Mutational analysis of a nanobody designed against a bacterial C_GCAxxG_C_C family protein

Target, a bacterial C_GCAxxG_C_C family protein: MSRVSQAVELFQQDCACSQAILATYGETLGLDRNRALRLATGFAGGMRMGETCGAVTGALMVLGLRHGGDHSGTRRGRDAVYAAVQQFTSRFQQRNGSVICKDLLGCDISTPEGMQTARQQNLFKTKCTRMVQDAAEILEDMAPGLPPRHD

Starting binder, a nanobody (VHH): QVKLEESGGGSVQAGGSLRLSCAASGHLFNVLGMGWFRQVPGKEREGVARIGRWMGITWYADSVRDRFTISQDNAKNTVYLQMNSLKLEDTAIYYCTLRRLKPSRDIEFERVWGQGTQVTVSS

Co-folded model of the target and the binder:
């Protein structure tokens, strides 16, 4: 099973979008899955405010792990992480039009009315699943030195 | 070790209501969600309702939609199933279940089951 499929499956098995991304991609970068789930919790639901999508914030945490390593305290290390973040968010915006949860869903799930709308319109199964898939695909496309997808 | 304790089952006449409860205890790390299955003797267990721990996303079987409501109290690690407008065909053993991510290198899921509680609907 591909890592993109694993991230989507975690989301479909009731992980939050931020948890699905960080637990899938963080493990190969030294972050165990229990800690990934706990760390990513607060980013779910657009950081509980309908703001930045959890699939995006989960990916940003992966980029920090991927590029931040032993160089995180240096200007070069910070610049590398910042550039990766800008590239990721640009690609995500090109695919989806926004990085903001309430824009992506068309409702604000931090409110009772928005949550009910999302449930009634099945937005978690449709739009949020696509957001997790897109974030995972972009992370894979950006990965330096990874072997090509299995042919 | 995780343990699930169900309560609230029993007998009720058609059209009536029951509320099931399920409390989880033990090692609850990596729990993704909780829910209910039911089983009529001689048939396979079928999903009834579930709720995701983190986003509160709910799912219902078509046969119970709009009659049953699942809710959770995460501080108590407890889920509730409010069953309204009960029908004869709702008679079954109801099993509480939870799903968690196993602590392994591969993504693997584990399901834990309660002992079941009988719900009997009579005319």
């Amino acid at each position: 099973m591909s890592r993109v499929s694993q991230a989507v499956e975690l989301f479909q098995q009731d992980c939050a979008c931020s948890q699905a991304i960080l637990a899938t991609y963080g493990e190969t970068l030294g972050l165990d899955r229990n800690r990934a789930l706990r760390l990513a919790t607060g980013f779910a639901g657009g950081m509980r405010m309908g703001e930045t999508c959890g699939a995006v914030t989960g990916a940003l945490m992966v980029l920090g792990l991927r590029h931040g390593g032993d160089h995180s305290g240096t200007r070069r290390g910070r610049d590398a992480v910042y550039a990766a973040v800008q590239q990721f968010t640009s690609r995500f915006q090109q695919r989806n039009g926004s990085v903001i949860c309430k824009d992506l869903l068309g409702c604000d799930i931090s409110t009772p009315e928005g949550m009910q709308t999302a449930r009634q319109q099945n937005l978690f199964k449709t739009k949020c699943t696509r957001m997790v898939q897109d974030a995972a695909e972009i992370l894979e496309d950006m990965a330096p030195g990874l072997p090509p997808r299995h042919d | 070790q995780v343990k699930l304790e169900e309560s609230g089952g029993g007998s009720v006449q058609a059209g009536g209501s029951l509320r099931l409860s399920c409390a989880a205890s033990g090692h609850l790390f990596n729990v993704l969600g909780m829910g209910w299955f039911r089983q009529v003797p001689g048939k396979e267990r079928e999903g009834v309702a579930r709720i995701g721990r983190w986003m509160g996303i709910t799912w219902y079987a078509d046969s119970v939609r709009d009659r049953f409501t699942i809710s959770q109290d995460n501080a108590k690690n407890t889920v509730y199933l409010q069953m309204n407008s009960l029908k004869l065909e709702d008679t079954a053993i109801y099993y509480c279940t939870l799903r968690r991510l196993k602590p392994s290198r591969d993504i693997e899921f584990e399901r834990v089951w309660g002992q079941g509680t009988q719900v009997t609907v009579s005319s």

Residues are numbered sequentially along each chain, not by an antibody scheme. The site on the target includes a helical stretch from Q6 to Q13 and the loop residues D14, C15 and A16 that follow it. Helices also contribute Q19, R33, N34, L37, R38, T41, R119 and F124.

In the starting complex, binder L32 in CDR1 rests on target Q13, D14 and C15. Binder R50 in CDR2 and R99 in CDR3 form salt bridges with target D14. CDR2 also places W54, M55 and I57 over target A16, Q19, T41 and F124, while CDR3 lays L101, I107 and F109 around target L10 and uses its backbone to hydrogen-bond to target R33.

None of these binders has been made or assayed, so all structures and binding effects are predictions. Each mutant is built from, and compared with, the best design so far, called the incumbent.

1. N30K has a negative predicted effect. In the starting design, binder N30 of CDR1 only grazes target N34 and L37, yet with lysine there the binder has no reliable modelled pose. Loss of such light contact explains little. A longer, positively charged side chain may be unwelcome near target R38.

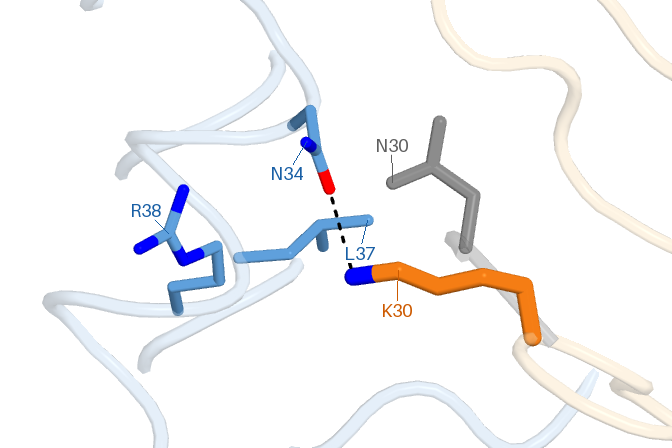
Binder mutation N30K, with the old side chain in gray, the new one in orange and target N34, L37 and R38 in blue. Here and below, any dashes link polar atoms that lie close in one sampled model; the text counts only contacts that most of the models share.

2. With R50N/F109N, the modelled interaction gets weaker. Binder R50 pairs with target D14 in the incumbent, and binder F109 lies against target E9, L10 and Q13. The mutant cannot be placed with confidence, so its contacts are unknown. Asparagine offers neither the charge of arginine nor the broad nonpolar face of phenylalanine, and either loss could be responsible.

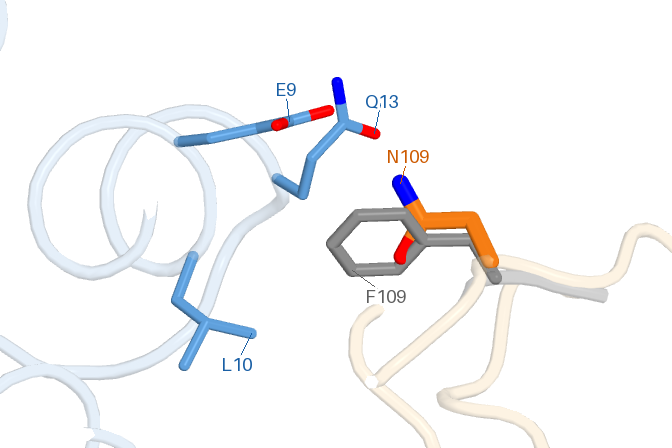
F109N laid onto the incumbent's pose, beside target E9, L10 and Q13.

3. The predicted effect of G52K/D106R is negative. Binder G52 sits at the edge of contact with target D14, as binder D106 does with target R33, and no dependable pose emerges for the mutant. Lysine might seem a good partner for target D14, but the space around a glycine may not admit it. Arginine at binder position 106 could also be repelled by target R33.

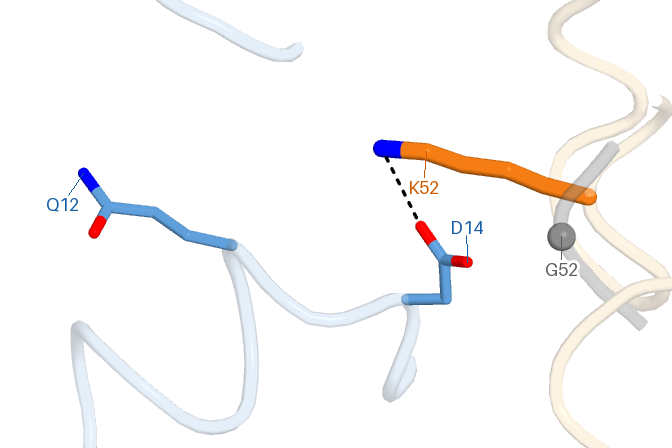
G52K with target Q12 and D14.

4. G52Y/R99H weakens the modelled interaction. In the incumbent, binder R99 hydrogen-bonds to both the backbone and the side chain of target Q13, besides pairing with D14. Histidine is shorter and mostly uncharged at neutral pH, so it probably cannot fill that role, while tyrosine may crowd the spot where binder G52 approaches target D14. The mutant's geometry is uncertain, and the two effects cannot be separated.

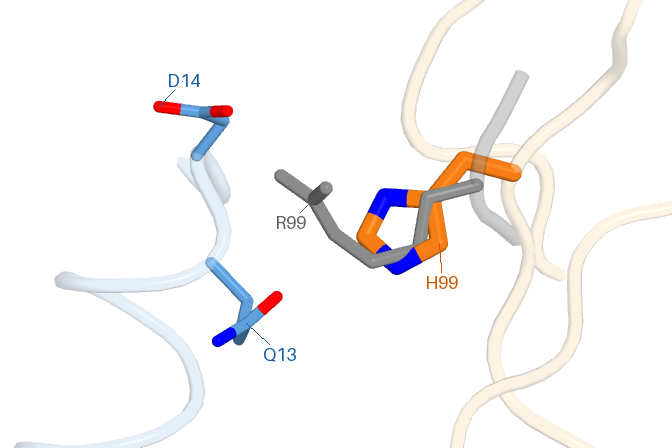
R99H next to target Q13 and D14.

5. For M55S/S104Y, the predicted effect is negative. Binder M55 nestles against target A16 and F124, and the backbone of binder S104 hydrogen-bonds to target R33. No trustworthy arrangement is found for the mutant. A small, polar serine would plausibly leave the nonpolar patch uncovered, although the bulky tyrosine could equally disturb CDR3.

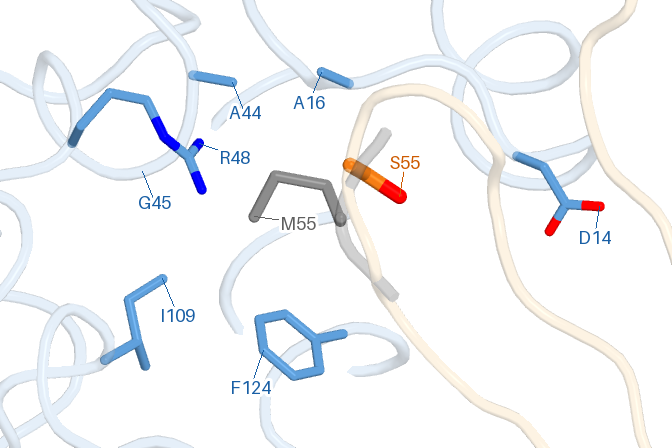
M55S among target residues including A16, A44, G45 and F124.

6. N30D leaves the modelled interaction about the same, and the starting design remains the incumbent. Binder D30 brushes target N34 and L37 just as asparagine does. Taken with N30K, this suggests that the position accepts a short neutral or acidic side chain more readily than a long basic one.

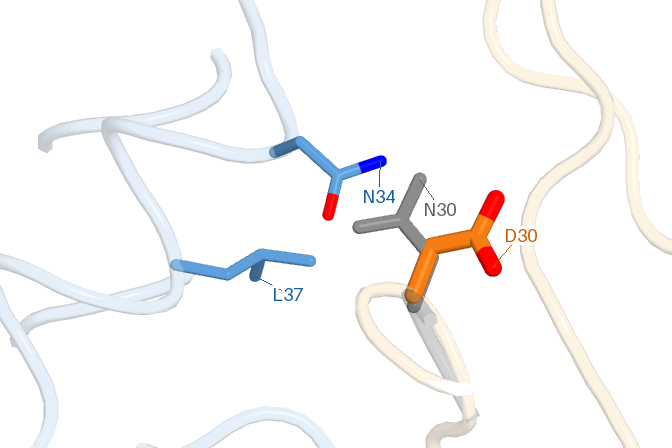
N30D alongside target N34 and L37.

7. F29N/R105Q is roughly neutral in its predicted effect and is not kept. Binder position 29 makes only marginal contact with target N34 before and after. The backbone hydrogen bond from binder R105 to target R33 gives way to light contact between binder Q105 and target E27 and R33. That bond appears dispensable here, unless F29N offsets its loss.

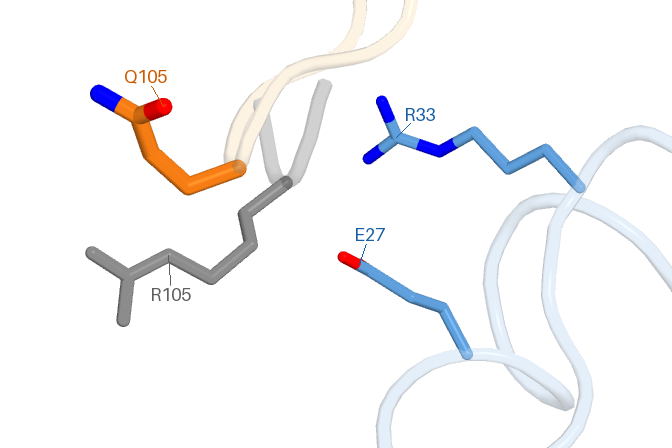
R105Q with target E27 and R33.

8. With D106Y, the modelled interaction is essentially unchanged, so the incumbent stands. Whereas binder D106 scarcely reaches target R33, Y106 hydrogen-bonds to it through the backbone and also leans on target R149. The added contacts bring no predicted gain, for reasons the contacts themselves do not reveal.

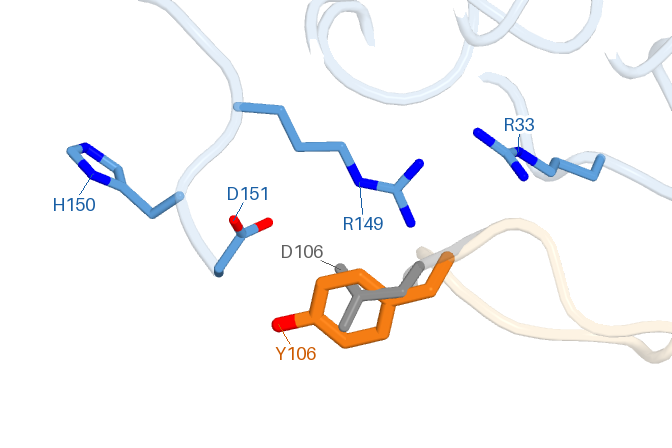
D106Y with target R33, R149, H150 and D151.

9. F29S/R99K has a positive predicted effect, and this mutant becomes the incumbent. Binder F29 only skims target N34, but S29 hydrogen-bonds to it and sits against target R38, suggesting that a small hydroxyl side chain suits this polar surface. Binder K99 keeps the salt bridge to target D14 and the hydrogen bond to the Q13 side chain. It lacks arginine's bond to the Q13 backbone and instead packs along that residue. Either mutation, or both, may supply the gain.

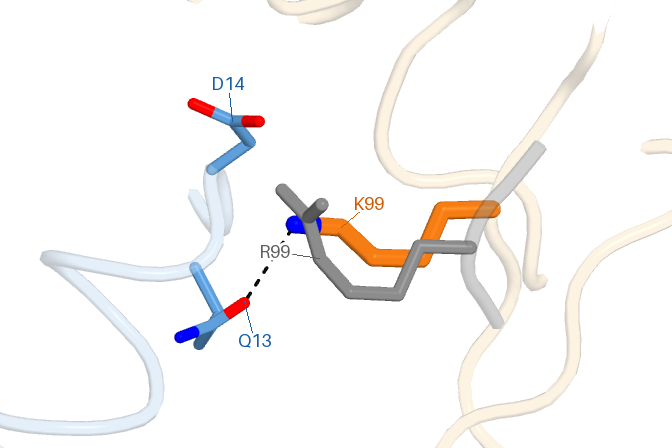
R99K beside target Q13 and D14.

10. I57L/F109L makes the modelled interaction much weaker. In the incumbent, binder I57 contacts target F124 and binder F109 covers target L10 and Q13. The mutant has no well-defined pose. Both mutations preserve nonpolar character, so shape probably matters at one or both sites: leucine branches differently from isoleucine and lacks the flat ring of phenylalanine.

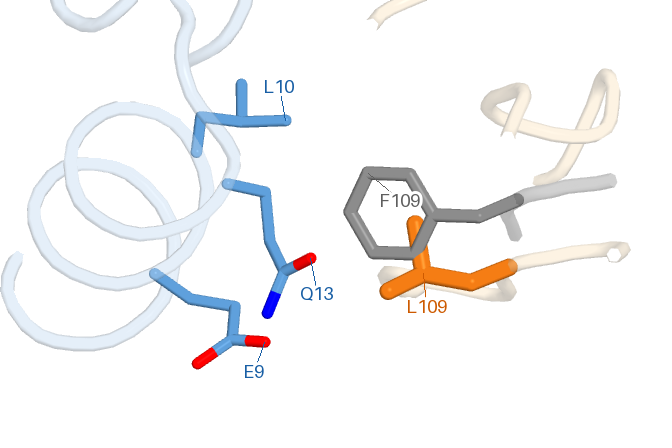
F109L with target E9, L10 and Q13.

11. The predicted effect of S29F/M55K is strongly negative. Reverting binder S29 removes the hydroxyl available to target N34, and replacing binder M55 puts a charge where methionine meets target A16 and F124. The new contacts cannot be read reliably. Since the starting design accommodates F29, a lysine on a nonpolar patch is the likelier main cause, though it is not tested alone.

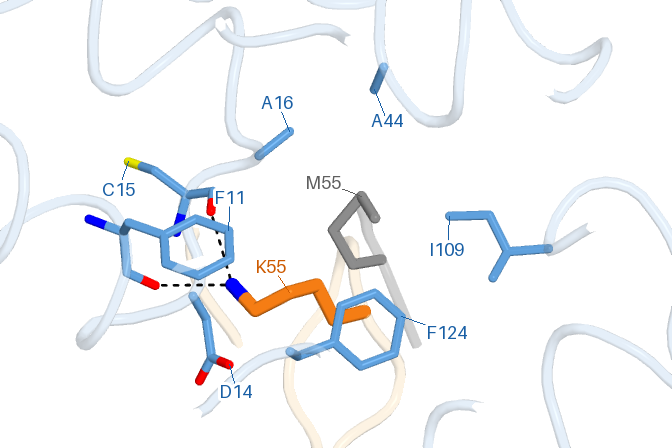
M55K among target residues including F11, A16, A44 and F124.

12. With L32N/I107V, the modelled interaction gets far weaker. Binder L32 lies over target D14 and C15, while binder I107 fits among target Q6, L10 and R33. No convincing complex is obtained for the mutant. One mutation makes a packing residue polar and the other trims one by a carbon, so both may erode close nonpolar contact.

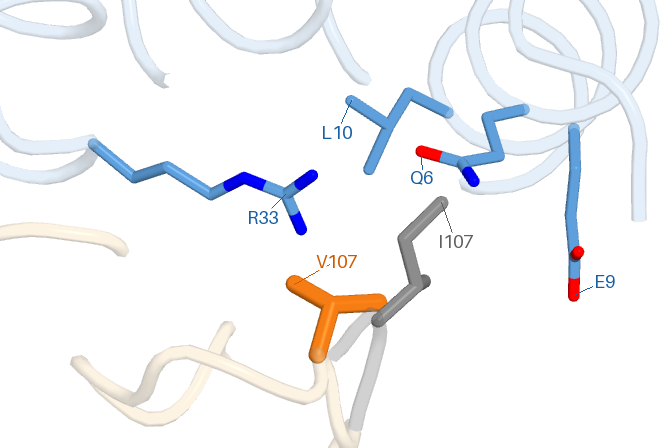
I107V superimposed on the incumbent's pose, with target Q6, E9, L10 and R33.

13. K99L/F109W has a large negative predicted effect. Leucine cannot reproduce the salt bridge and hydrogen bond that binder K99 makes with target D14 and Q13, respectively. Tryptophan is still aromatic but may be too large for the place of binder F109 on target L10 and Q13. With the mutant's placement unresolved, both explanations remain open.

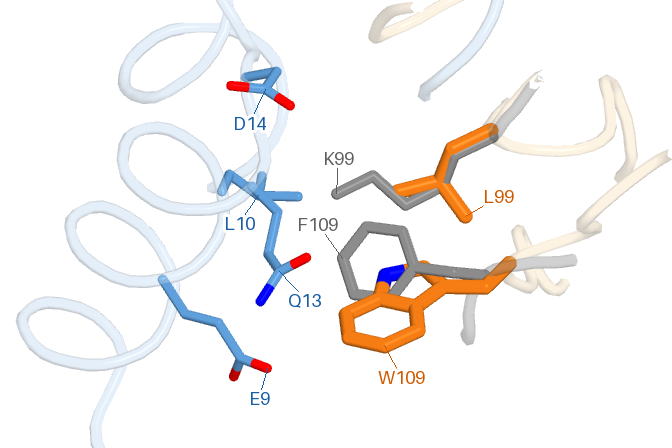
K99L/F109W laid onto the incumbent's pose, with target E9, L10, Q13 and D14.

14. W54V/P103R strengthens the modelled interaction, and both mutations are carried forward. Binder W54 contacts target Q19 and T41, whereas V54 contacts A16 and T41, where a compact nonpolar side chain may fit more neatly. Binder P103 has no persistent partner, and R103 only just reaches target D32, though charge attraction or a freer CDR3 backbone could contribute. The gain cannot be assigned to either mutation, and it comes despite loss of the hydrogen bond between binder S29 and target N34.

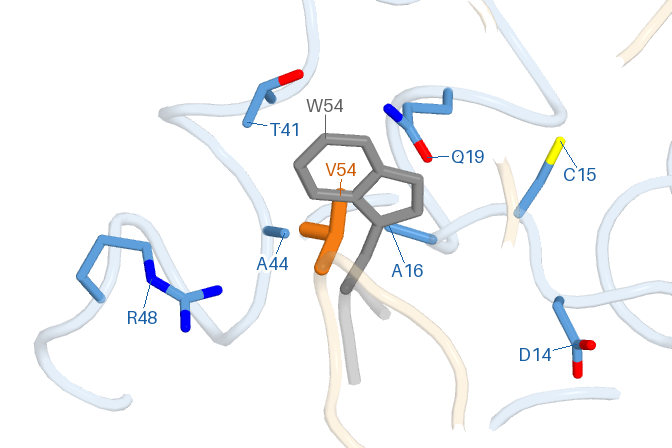
W54V among target residues including A16, Q19, T41 and A44.

15. For V54E, the predicted effect is strongly negative. Binder V54 rests on target A16 and T41, and with glutamate in its place no credible pose is found. Because this mutation is made alone, the loss traces to position 54. A site that accommodates both tryptophan and valine probably disfavors a carboxylate, which is costly to withdraw from water.

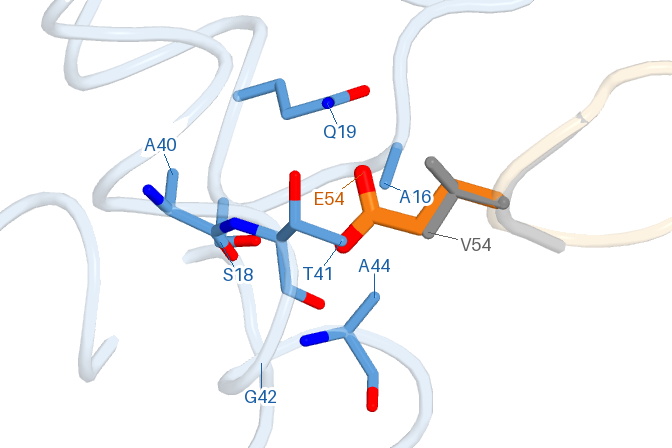
V54E superimposed on the incumbent's pose, with target residues including A16, Q19, T41 and A44.

16. With G33S, the modelled interaction gets stronger, and the mutation is kept. Binder G33 makes no lasting contact, whereas S33 both touches target D14 and hydrogen-bonds to it. Binder R50 now packs against D14 too, while binder N30 loses its packing on target N34. Serine is apparently small enough to give this target aspartate another polar partner without displacing its salt bridges.

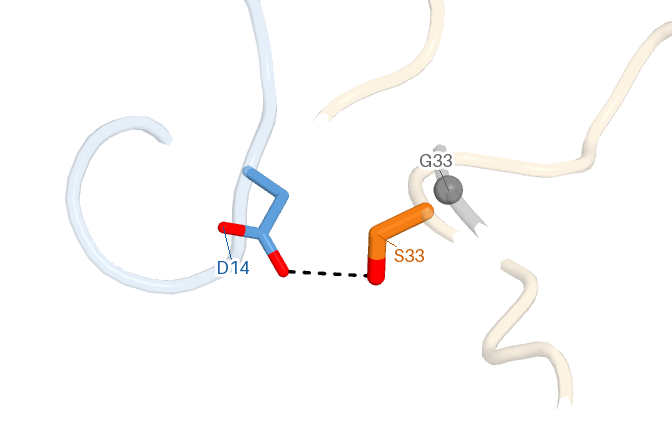
G33S beside target D14.

The best design overall carries F29S/G33S/W54V/R99K/P103R. Its modelled interaction is far stronger than that of the starting design, although the predicted interface is only moderately certain.

Final binder: QVKLEESGGGSVQAGGSLRLSCAASGHLSNVLSMGWFRQVPGKEREGVARIGRVMGITWYADSVRDRFTISQDNAKNTVYLQMNSLKLEDTAIYYCTLKRLKRSRDIEFERVWGQGTQVTVSS

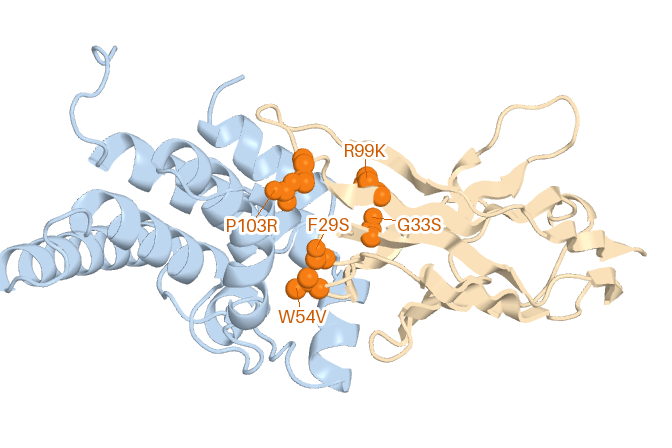
The whole final complex, with the target in pale blue, the binder in pale orange and the side chains that differ from the start as orange spheres.

The predictions favor a binder that surrounds target D14 with positive charge and hydrogen-bond donors. Binder R50 and K99 provide salt bridges, K99 also engages target Q13, and binder S33 adds a small hydroxyl side chain, the only predicted gain isolated to a single mutation.

Around this polar center, they favor well-fitted nonpolar side chains. Binder V54 meets target A16 and T41, binder M55 covers target A16, A44, G45 and F124, and binder I57 lies on target F11 and F124. Binder L32 rests on target D14 and C15. In CDR3, L101 contacts target R33 and L37, I107 and F109 cover the target helix around L10, and the backbone at binder positions 105 and 106 hydrogen-bonds to target R33. Side-chain identity seems less important at those two positions. Binder S29, against target R38, is part of a favorable pair, but its hydrogen bond does not persist.

The clearest things to avoid, according to the predictions, are glutamate at binder position 54 and lysine at 30. Paired mutations argue more tentatively against bulky residues at 52, loss of positive charge at 50 or 99, polar or charged residues at 32 or 55, and even conservative replacements at 57, 107 and 109.